The binder covers a patch of type-4 uracil-DNA glycosylase, a DNA repair enzyme from Actinomycetes, where helices, short strands and loops meet. Lysines and arginines dot this surface, among nonpolar side chains and a few acidic ones.

Target sequence: MAAARGSTGRAAAEAARDPEDAYTAEPFVPRDADLAALREAAAGCRGCPLHREATQTVFGSGDAAARVMLVGEQPGDQEDRQGRPFVGPAGKVLMRALDEAGIDPTETYVTNAVKHFKFGHLPGRGKRRIHKPPSLREMTACRPWLAAELHLIEPEVIVALGATAGKALLGPSFRVGKQRGMLLPCPPLDGHGPAPEAEPRECVVATIHPSAVLRADDREAAYQGLVSDLRVVAEALGGP

Starting minibinder, two helices joined by a long loop: MFDYDNWEEFFKDFKEFYKELKDEIKESNPDGELIDPDTDEELTEDELLERIALDNFIEIYDEYQELKNQ

Predicted complex (target, then binder):
């Protein structure tokens, strides 16, 4: 008489399918959450492998009533250690450029398209962590958090800082070099492309990532380009 | 600074790190281009090497400033 096998193997296979296997943050994003609840939930996100090596999730910072949302690429080394966006060298460049462009920092919310630091180790003593850009797959996996931030905050103007942020907001074919410094159509609140409307609103301004200023051959020219693009943001808000 | 017994092992590890970074920059683009994700400008091999050096120096300098301000 054959022993009863039951459905243990099938049930075990179904039990092994947890949210991490889907390669998306979607299962980790709570519904109808305020900013504090989103930040708390994001701390436990396993929607892509980046959580495994990073120190912590780095969620956006600022008031839910912010008029401007600035979106970068990912946390850097300092941000990963401190748990706050844009506190490292690139963040210092950004904050200075915002001030020069006349954008009130109390009216901003700052975040990244990808919420975990992605890095490699440079050979040698110390094993220093060197940032590496997110893949399209990682950007897509993390996008549900950015969509939730956009839905909650409903900013008047969104700033895409670099190609990663632009692709997360406007699609994988977006090219920041071709469309910087102009008002572009708003993404939908749920993260889908813009819906057709009789008079589509424009609320995205794209520019270089502030890290580009640190590496530029002509740093002053790169910096002034960043400031100039940010002045388009200030004008869209009605000025200081 | 040097955990390696000879320069050949160091350069082998550096070549692997360089190749990984190059591949991952390409994976951030739908067409697999070697384009700087911060500027949208095409990267040469030399520019990628300079980026590695600059990123490392910038992080060291920033860490030093943070420690000095404690």
């Amino acid at each position: 008489m054959a022993a009863a096998r039951g459905s243990t193997g099938r049930a075990a296979a179904e039990a092994a399918r947890d949210p991490e296997d889907a390669y998306t943050a979607e299962p980790f994003v709570p519904r109808d959450a305020d900013l504090a609840a989103l930040r708390e939930a994001a701390a436990g996100c396993r929607g892509c492998p980046l959580h495994r090596e990073a120190t912590q999730t780095v969620f956006g910072s600022g008031d839910a009533a912010a008029r401007v949302m600035l979106v970068g690429e990912q946390p850097g080394d300092q941000e990963d250690r401190q748990g706050r966006p844009f506190v490292g060298p690139a963040g210092k460049v950004l904050m200075r450029a915002l001030d020069e462009a006349g954008i009130d920092p109390t009216e901003t919310y700052v975040t990244n398209a990808v919420k975990h630091f992605k890095f490699g180790h440079l050979p040698g003593r110390g094993k220093r962590r060197i940032h590496k850009p997110p893949s399209l797959r990682e950007m897509t996996a993390c996008r549900p958090w950015l969509a939730a931030e956009l839905h909650l905050i409903e900013p008047e103007v969104i700033v895409a800082l670099g190609a990663t942020a632009g692709k997360a907001l406007l699609g994988p074919s977006f090219r920041v070099g071709k469309q910087r410094g102009m008002l572009l159509p708003c993404p939908p609140l749920d993260g889908h492309g813009p819906a057709p409307e009789a008079e589509p609103r424009e609320c995205v301004v794209a520019t270089i990532h502030p890290s580009a200023v640190l590496r530029a051959d002509d740093r002053e020219a790169a910096y002034q380009g960043l400031v100039s693009d940010l002045r388009v943001v200030a004008e869209a808000l009605g000025g200081p | 600074m040097f955990d390696y017994d000879n320069w050949e092992e160091f350069f082998k590890d550096f070549k692997e790190f360089y190749k990984e970074l190059k591949d991952e920059i390409k994976e951030s683009n739908p067409d697999g281009e070697l384009i700087d994700p911060d500027t949208d400008e095409e990267l040469t091999e030399d520019e990628l090497l300079e980026r590695i050096a600059l990123d490392n120096f910038i992080e060291i300098y920033d860490e030093y400033q943070e420690l000095k301000n404690q």

All structures and binding effects here are computed, and none has been measured. Each step makes substitutions in the running best. Residues numbered up to 70 are the binder's, and all higher numbers are the target's.

Binder loop residue Glu33 grazes Arg175, and Leu54, in the second helix, rests on Arg215. Is the p.Glu33Asp + p.Leu54Tyr variant predicted to bind more tightly than the start?

No, about as tightly, so the start remains the running best. Neither new residue keeps a steady contact, which suggests that the old ones contribute little.

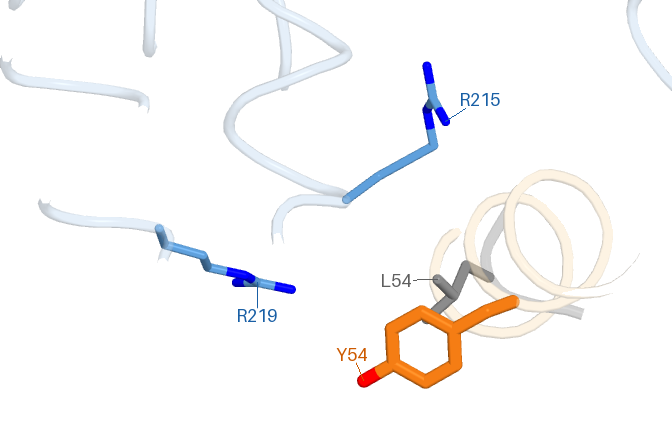
The p.Leu54Tyr site with target Arg215 and Arg219; close-ups show the old side chain in gray, the new in orange and target residues in blue. Here and below, any dashes link polar atoms that lie close in one sampled model; the discussion ignores those that don't recur across predictions.

Ile35, in the loop, brushes Arg175, while Ile60, in the second helix, lies against Arg128. Does p.Ile35Asp + p.Ile60Asp make a better or a worse predicted binder?

A far worse one, and the pair is dropped. The complex cannot be modelled reliably. Acids might seem to suit arginines, but aspartate offers little nonpolar surface and favors helices less, which may matter at position 60.

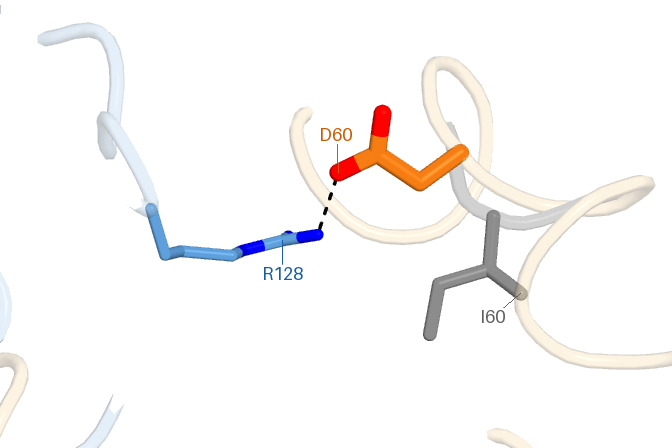
The p.Ile60Asp site with target Arg128.

Ile60 leans on Arg128, and neighboring Tyr61 has no lasting target contact. Is predicted binding better, worse or the same with p.Ile60Leu + p.Tyr61Met?

Better, and this becomes the running best. Leu60 only skims Arg128 and Met61 makes no steady contact, so the contacts leave the gain unexplained.

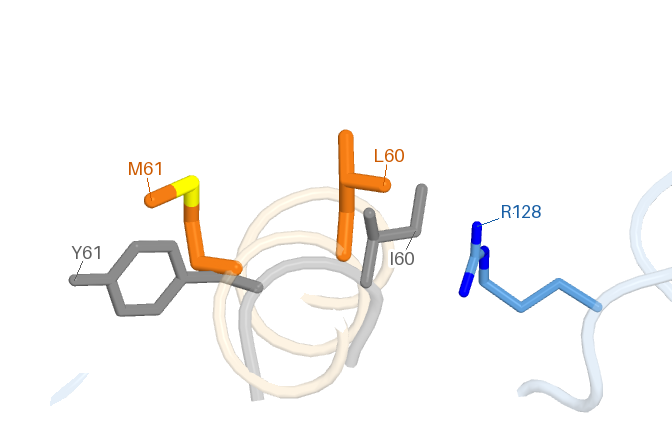
The p.Ile60Leu + p.Tyr61Met sites with target Arg128.

Asp13, in the first helix, sits against Pro123, and Leu54 against Arg215. Going by the prediction, would I regret ordering p.Asp13Gly + p.Leu54Val?

Not really; binding is about unchanged, and the running best stays. Gly13 hardly reaches Pro123, while Val54 still meets Arg215. Position 54 appears to accept nonpolar side chains of different sizes.

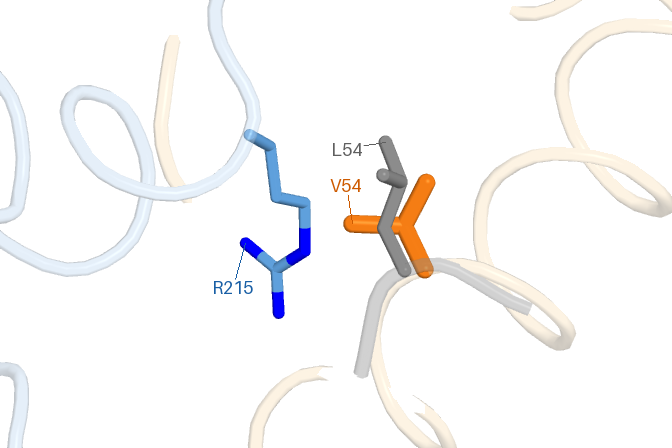
The p.Leu54Val site with target Arg215.

Glu24, in the first helix, forms salt bridges with Lys118 and Lys132, whereas Glu50, in the second, has no steady target partner. Is the binder expected to bind better with p.Glu24Thr + p.Glu50Trp?

No, far worse, so neither is kept. Thr24 touches and hydrogen-bonds to Lys132, and Trp50 finds no partner. Losing the negative charge between the lysines is a plausible cause, though the tryptophan could contribute.

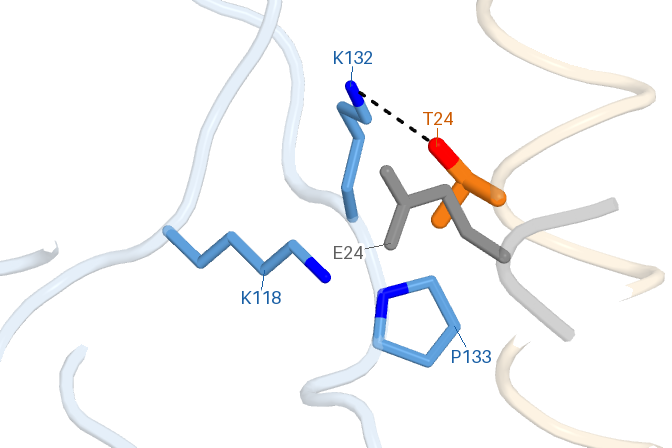
The p.Glu24Thr site with target Lys118, Lys132 and Pro133.

Loop residue Asp40 pairs with Arg175 and hydrogen-bonds to the backbone of Val176 and Gly177; Leu54 rests on Arg215. Is predicted binding lost with p.Asp40Pro + p.Leu54Asn?

Yes, it declines steeply, and the pair is discarded. Pro40 merely touches Gly177, and Asn54 grazes Arg215. Since position 54 has tolerated other changes, suspicion falls mainly on proline, which cannot reproduce the aspartate's polar bonds.

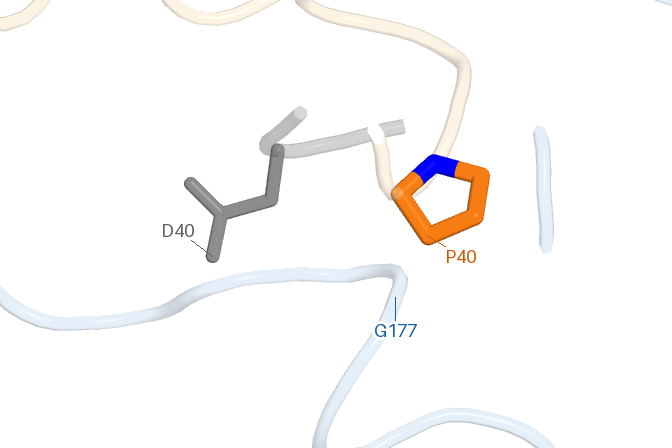
The p.Asp40Pro site with target Gly177, the old binder laid onto the new pose.

Asn29, in the loop, lightly contacts Leu136 and Lys167. Asp62, in the second helix, lies on Pro89 and pairs with Lys92. Should the p.Asn29Glu + p.Asp62Asn variant bind more tightly in the model?

No, less tightly, and it is set aside. Glu29 gains salt bridges to Lys167 and Arg175, while Asn62 keeps Pro89 but loses Lys92. The charge at position 62 may be worth more than the new pairings.

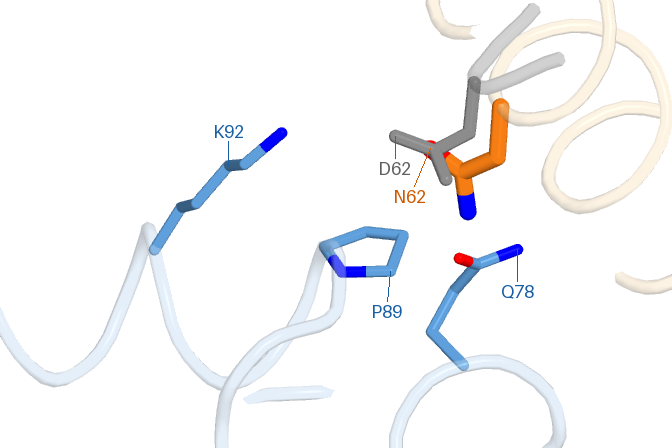
The p.Asp62Asn site with target Gln78, Pro89 and Lys92.

Glu24 bridges Lys118 and Lys132, and Asp55, in the second helix, pairs with Arg215. Would p.Glu24Phe + p.Asp55Leu give a better or a worse binder, as computed?

A worse binder, which is not retained. The binder shifts position, with Phe24 against Gly120, Leu122 and Lys132, and Leu55 against Arg215. Nonpolar contact apparently fails to make up for the lost charge pairing.

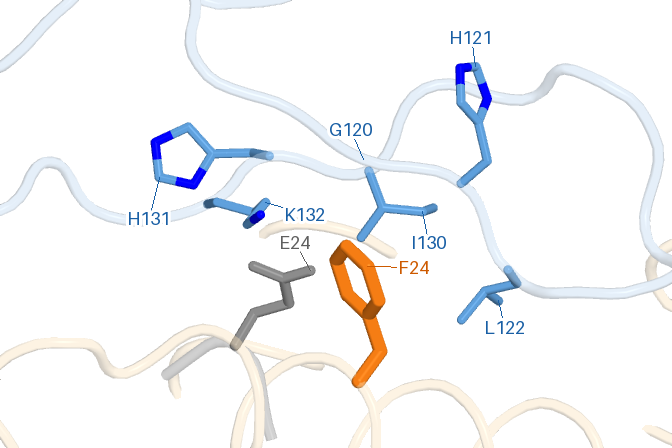
The p.Glu24Phe site with target Gly120, Leu122, Ile130 and Lys132, the old binder laid onto the new pose.

Phe2, near the binder's N-terminus, touches Gly124, and Asp55 has its salt bridge to Arg215. Is p.Phe2Gln + p.Asp55Tyr predicted to be better, worse or the same?

About the same, so the running best stands. Gln2 has no steady contact, while Tyr55 spreads across His131, Ser211 and Arg215. The ring's broad surface may compensate for the missing salt bridge.

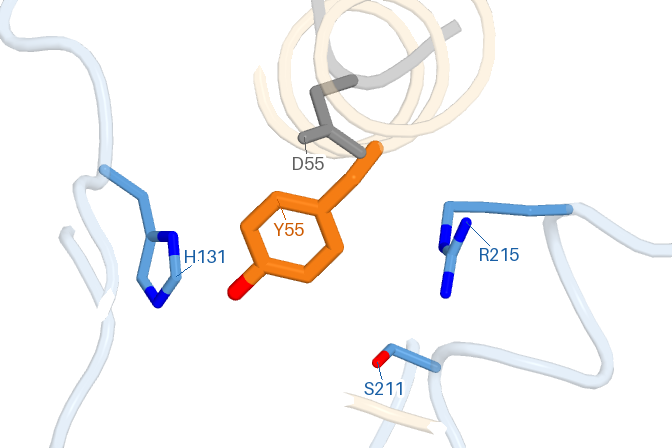
The p.Asp55Tyr site with target His131, Ser211 and Arg215.

Ser28, late in the first helix, lightly touches the Pro133 to Leu136 stretch, Met139 and Lys167; Ile35 brushes Arg175. Is p.Ser28Glu + p.Ile35Glu an order I'd regret, judging by predicted binding?

No, it improves binding and becomes the running best. In a shifted pose, Glu28 pairs with Lys118 and rests on Ser135, despite nearby Glu138, and Glu35 pairs with Lys167 and Arg175. Long acidic side chains probably suit this basic edge, though the credit cannot be divided.

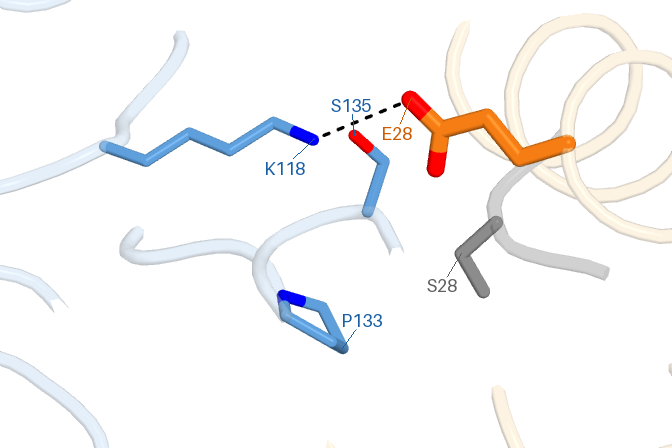
The p.Ser28Glu site with target Lys118, Pro133 and Ser135, the old binder laid onto the new pose.

Loop residue Leu43 has no regular target contact. Asp62 hydrogen-bonds to Gln78, touches Pro89 and pairs with Lys92. Does the modelled binder bind better with p.Leu43Met + p.Asp62Phe?

No, worse, and both are dropped. Met43 gains no contact, and Phe62 lies against Gln78, Gly88, Pro89 and Lys92 without the polar bonds. As with asparagine, losing the charge that faces Lys92 is a likely cost.

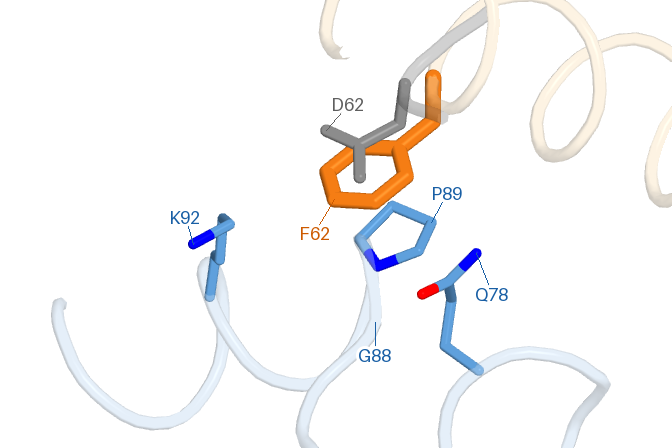
The p.Asp62Phe site with target Gln78, Gly88, Pro89 and Lys92.

Asp13 now skims Leu122, Pro123 and Arg125, while Glu28 engages Lys118 and Ser135. Is binding expected to be lost with p.Asp13Glu + p.Glu28Ser?

Yes, it declines, leaving the running best in place. Glu13 gains a salt bridge to Arg125, but Ser28 only grazes Pro134 and Ser135. This suggests that Glu28 is useful, although the accompanying substitution prevents a clean test.

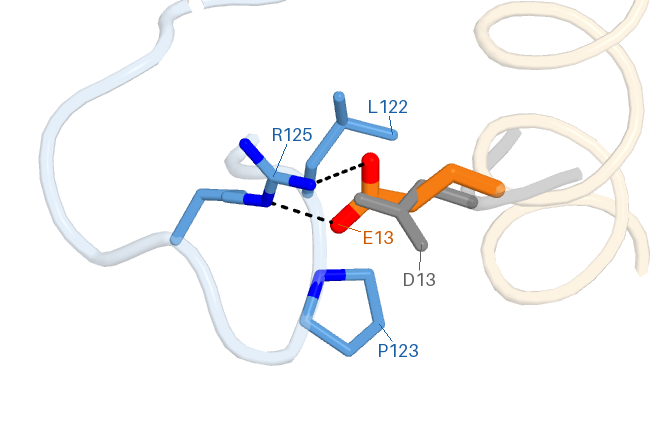
The p.Asp13Glu site with target Leu122, Pro123 and Arg125.

Phe17, in the first helix, covers His121 and Leu122. Asn56, in the second, nestles against Ile130 and hydrogen-bonds to both the backbone and side chain of His131. Is p.Phe17Leu + p.Asn56Tyr computed to bind more tightly?

No, far less tightly, and it is discarded. Leu17 touches Gly120, Leu122 and Ile130, and Tyr56 touches Leu122, Arg128 and Ile130. The His131 hydrogen bonds vanish, so a bulky ring may fit poorly where a small amide reads the strand's edge; losing the ring at 17 could also hurt.

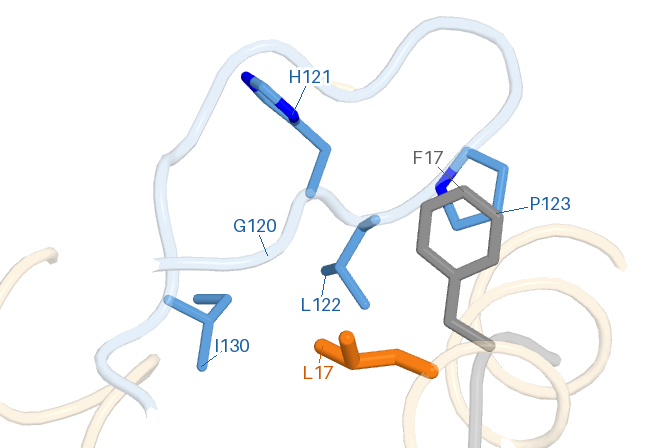
The p.Phe17Leu site with target Gly120 to Pro123 and Ile130.

Glu24 pairs with Lys118 and Lys132. Glu63, in the second helix, pairs with Arg81 and Arg128, close to acidic Asp77. Does p.Glu24Leu + p.Glu63Gly yield a better or a worse predicted binder?

A far worse one, which goes no further. No trustworthy arrangement of the complex emerges. Both substitutions remove acids facing basic residues, and glycine may also loosen the helix.

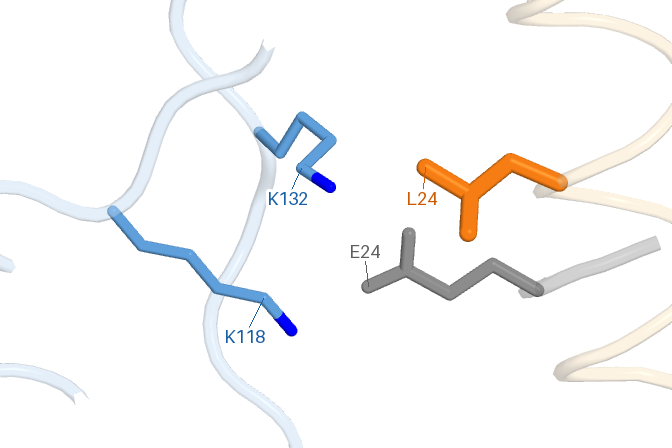
The p.Glu24Leu site with target Lys118 and Lys132.

Asp55 touches His131 and pairs with Arg215, beside Asn56 and its bonds to His131. Is modelled binding better, worse or the same with p.Asp55Tyr + p.Asn56Asp?

Worse, so neither is carried forward. Tyr55 meets His131 and Ser211 but not Arg215, and Asp56 keeps the His131 hydrogen bonds. Tyrosine was tolerated in an earlier design, so the new charge at 56 may be unwelcome, but the contacts do not settle it.

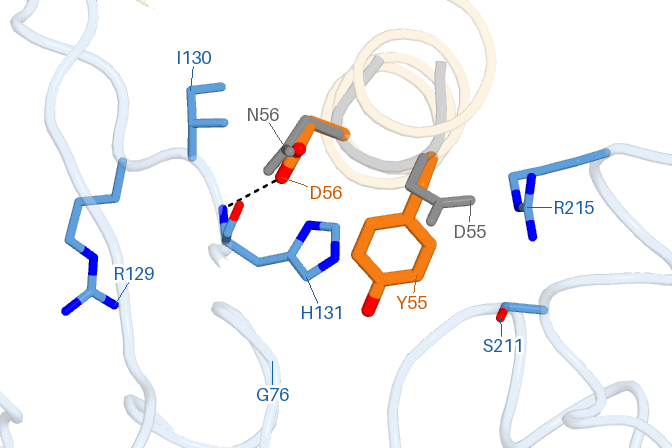
The p.Asp55Tyr + p.Asn56Asp sites with target Arg129 to His131, Ser211 and Arg215.

Glu24 still faces Lys118 and Lys132, and Glu63 faces Arg81 and Arg128. On the prediction, would I regret ordering p.Glu24Ile + p.Glu63Gln?

Probably; binding gets far worse, and the pair is dropped. Ile24 just touches Lys132, while Gln63 hydrogen-bonds to Asp77 and contacts Gln78. Glutamine preserves length and suits a helix, so lost charge at one or both sites is the likelier explanation.

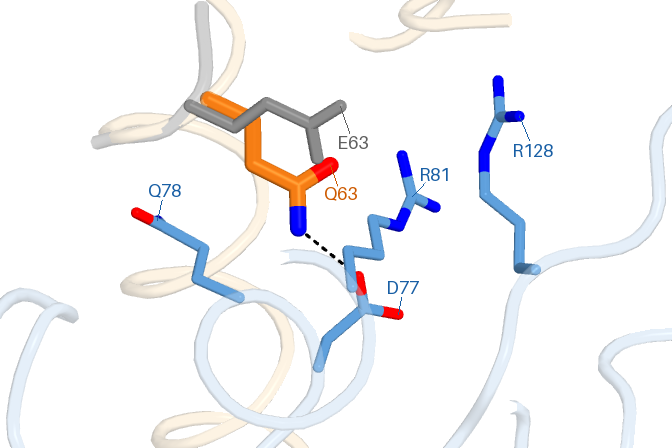
The p.Glu63Gln site with target Asp77, Gln78, Arg81 and Arg128.

Arg51, in the second helix, presses against the like-charged Arg215, and Leu60 now rests on Arg128. Is the binder predicted to bind better with p.Arg51Ile + p.Leu60Ile?

Yes, better, making this the running best. Ile51 keeps the Arg215 contact without the repulsion, a plausible source of the gain. Ile60, the original residue, still lies on Arg128, and its share is unknown.

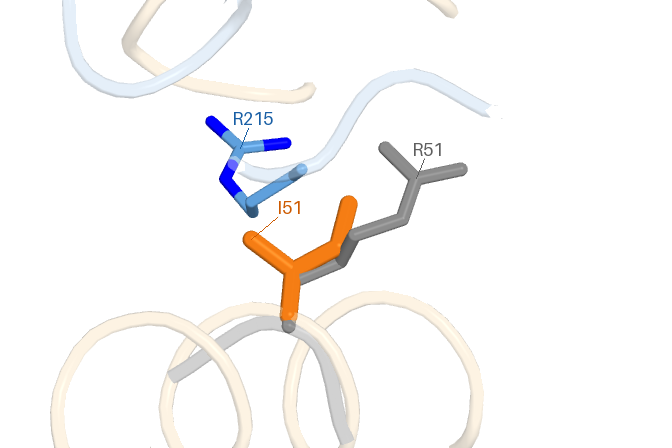
The p.Arg51Ile site with target Arg215.

Glu28 now just rests on Ser135. Loop residue Asp38, near acidic Glu73, makes a backbone hydrogen bond with His209 and pairs with Arg215. Is computed binding lost with p.Glu28Asp + p.Asp38Glu?

Yes, it declines, and the running best is unchanged. Asp28 pairs with Lys118, and Glu38 retains His209 and Arg215 while adding Ser211. The contacts offer no clear reason, though side-chain length may matter.

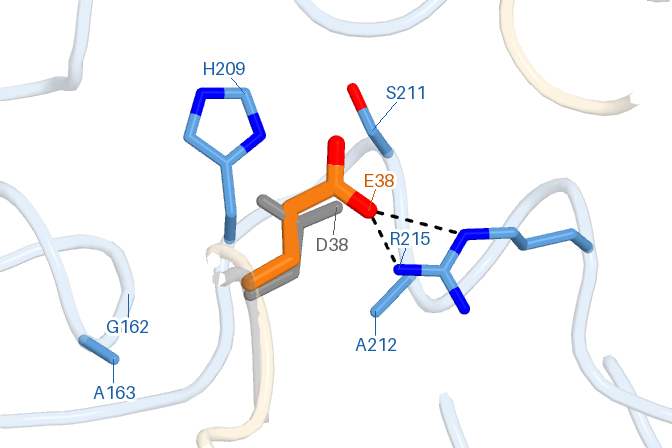
The p.Asp38Glu site with target Ala163, His209, Ser211 and Arg215.

The best design overall carries p.Ser28Glu + p.Ile35Glu + p.Arg51Ile + p.Tyr61Met. It is predicted to bind far better than the start, with a confidently modelled interface.

Final sequence: MFDYDNWEEFFKDFKEFYKELKDEIKEENPDGELEDPDTDEELTEDELLEIIALDNFIEIMDEYQELKNQ

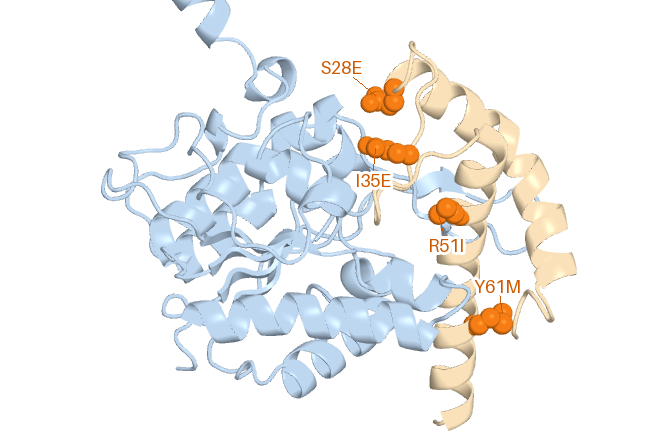
The whole final complex, with the target pale blue, the binder pale orange and side chains that differ from the start as orange spheres.

What does this target want from a binder? Bearing in mind that substitutions always come in pairs here, the predictions favor acids facing its basic residues: Glu24 at Lys132, Glu35 at Lys167, Asp62 at Lys92 and Glu63 at Arg128, with Glu28 beside Ser135. In the binder's loop, they favor keeping Asp38 at His209 and Arg215, and Asp40 against the backbone of Val176 and Gly177.

Binder Phe10, Phe14 and Phe17 cover target Leu122 and Ile130, and the small, neutral Asn56 bonds to His131. The predictions prefer nonpolar side chains at 51 and 60, lying against arginines, while 54 allows some variety. They argue against a positive charge beside Arg215, proline at 40, aspartate at 60, and trading the acids at 24, 62 or 63 for neutral residues, even ones that touch more of the target.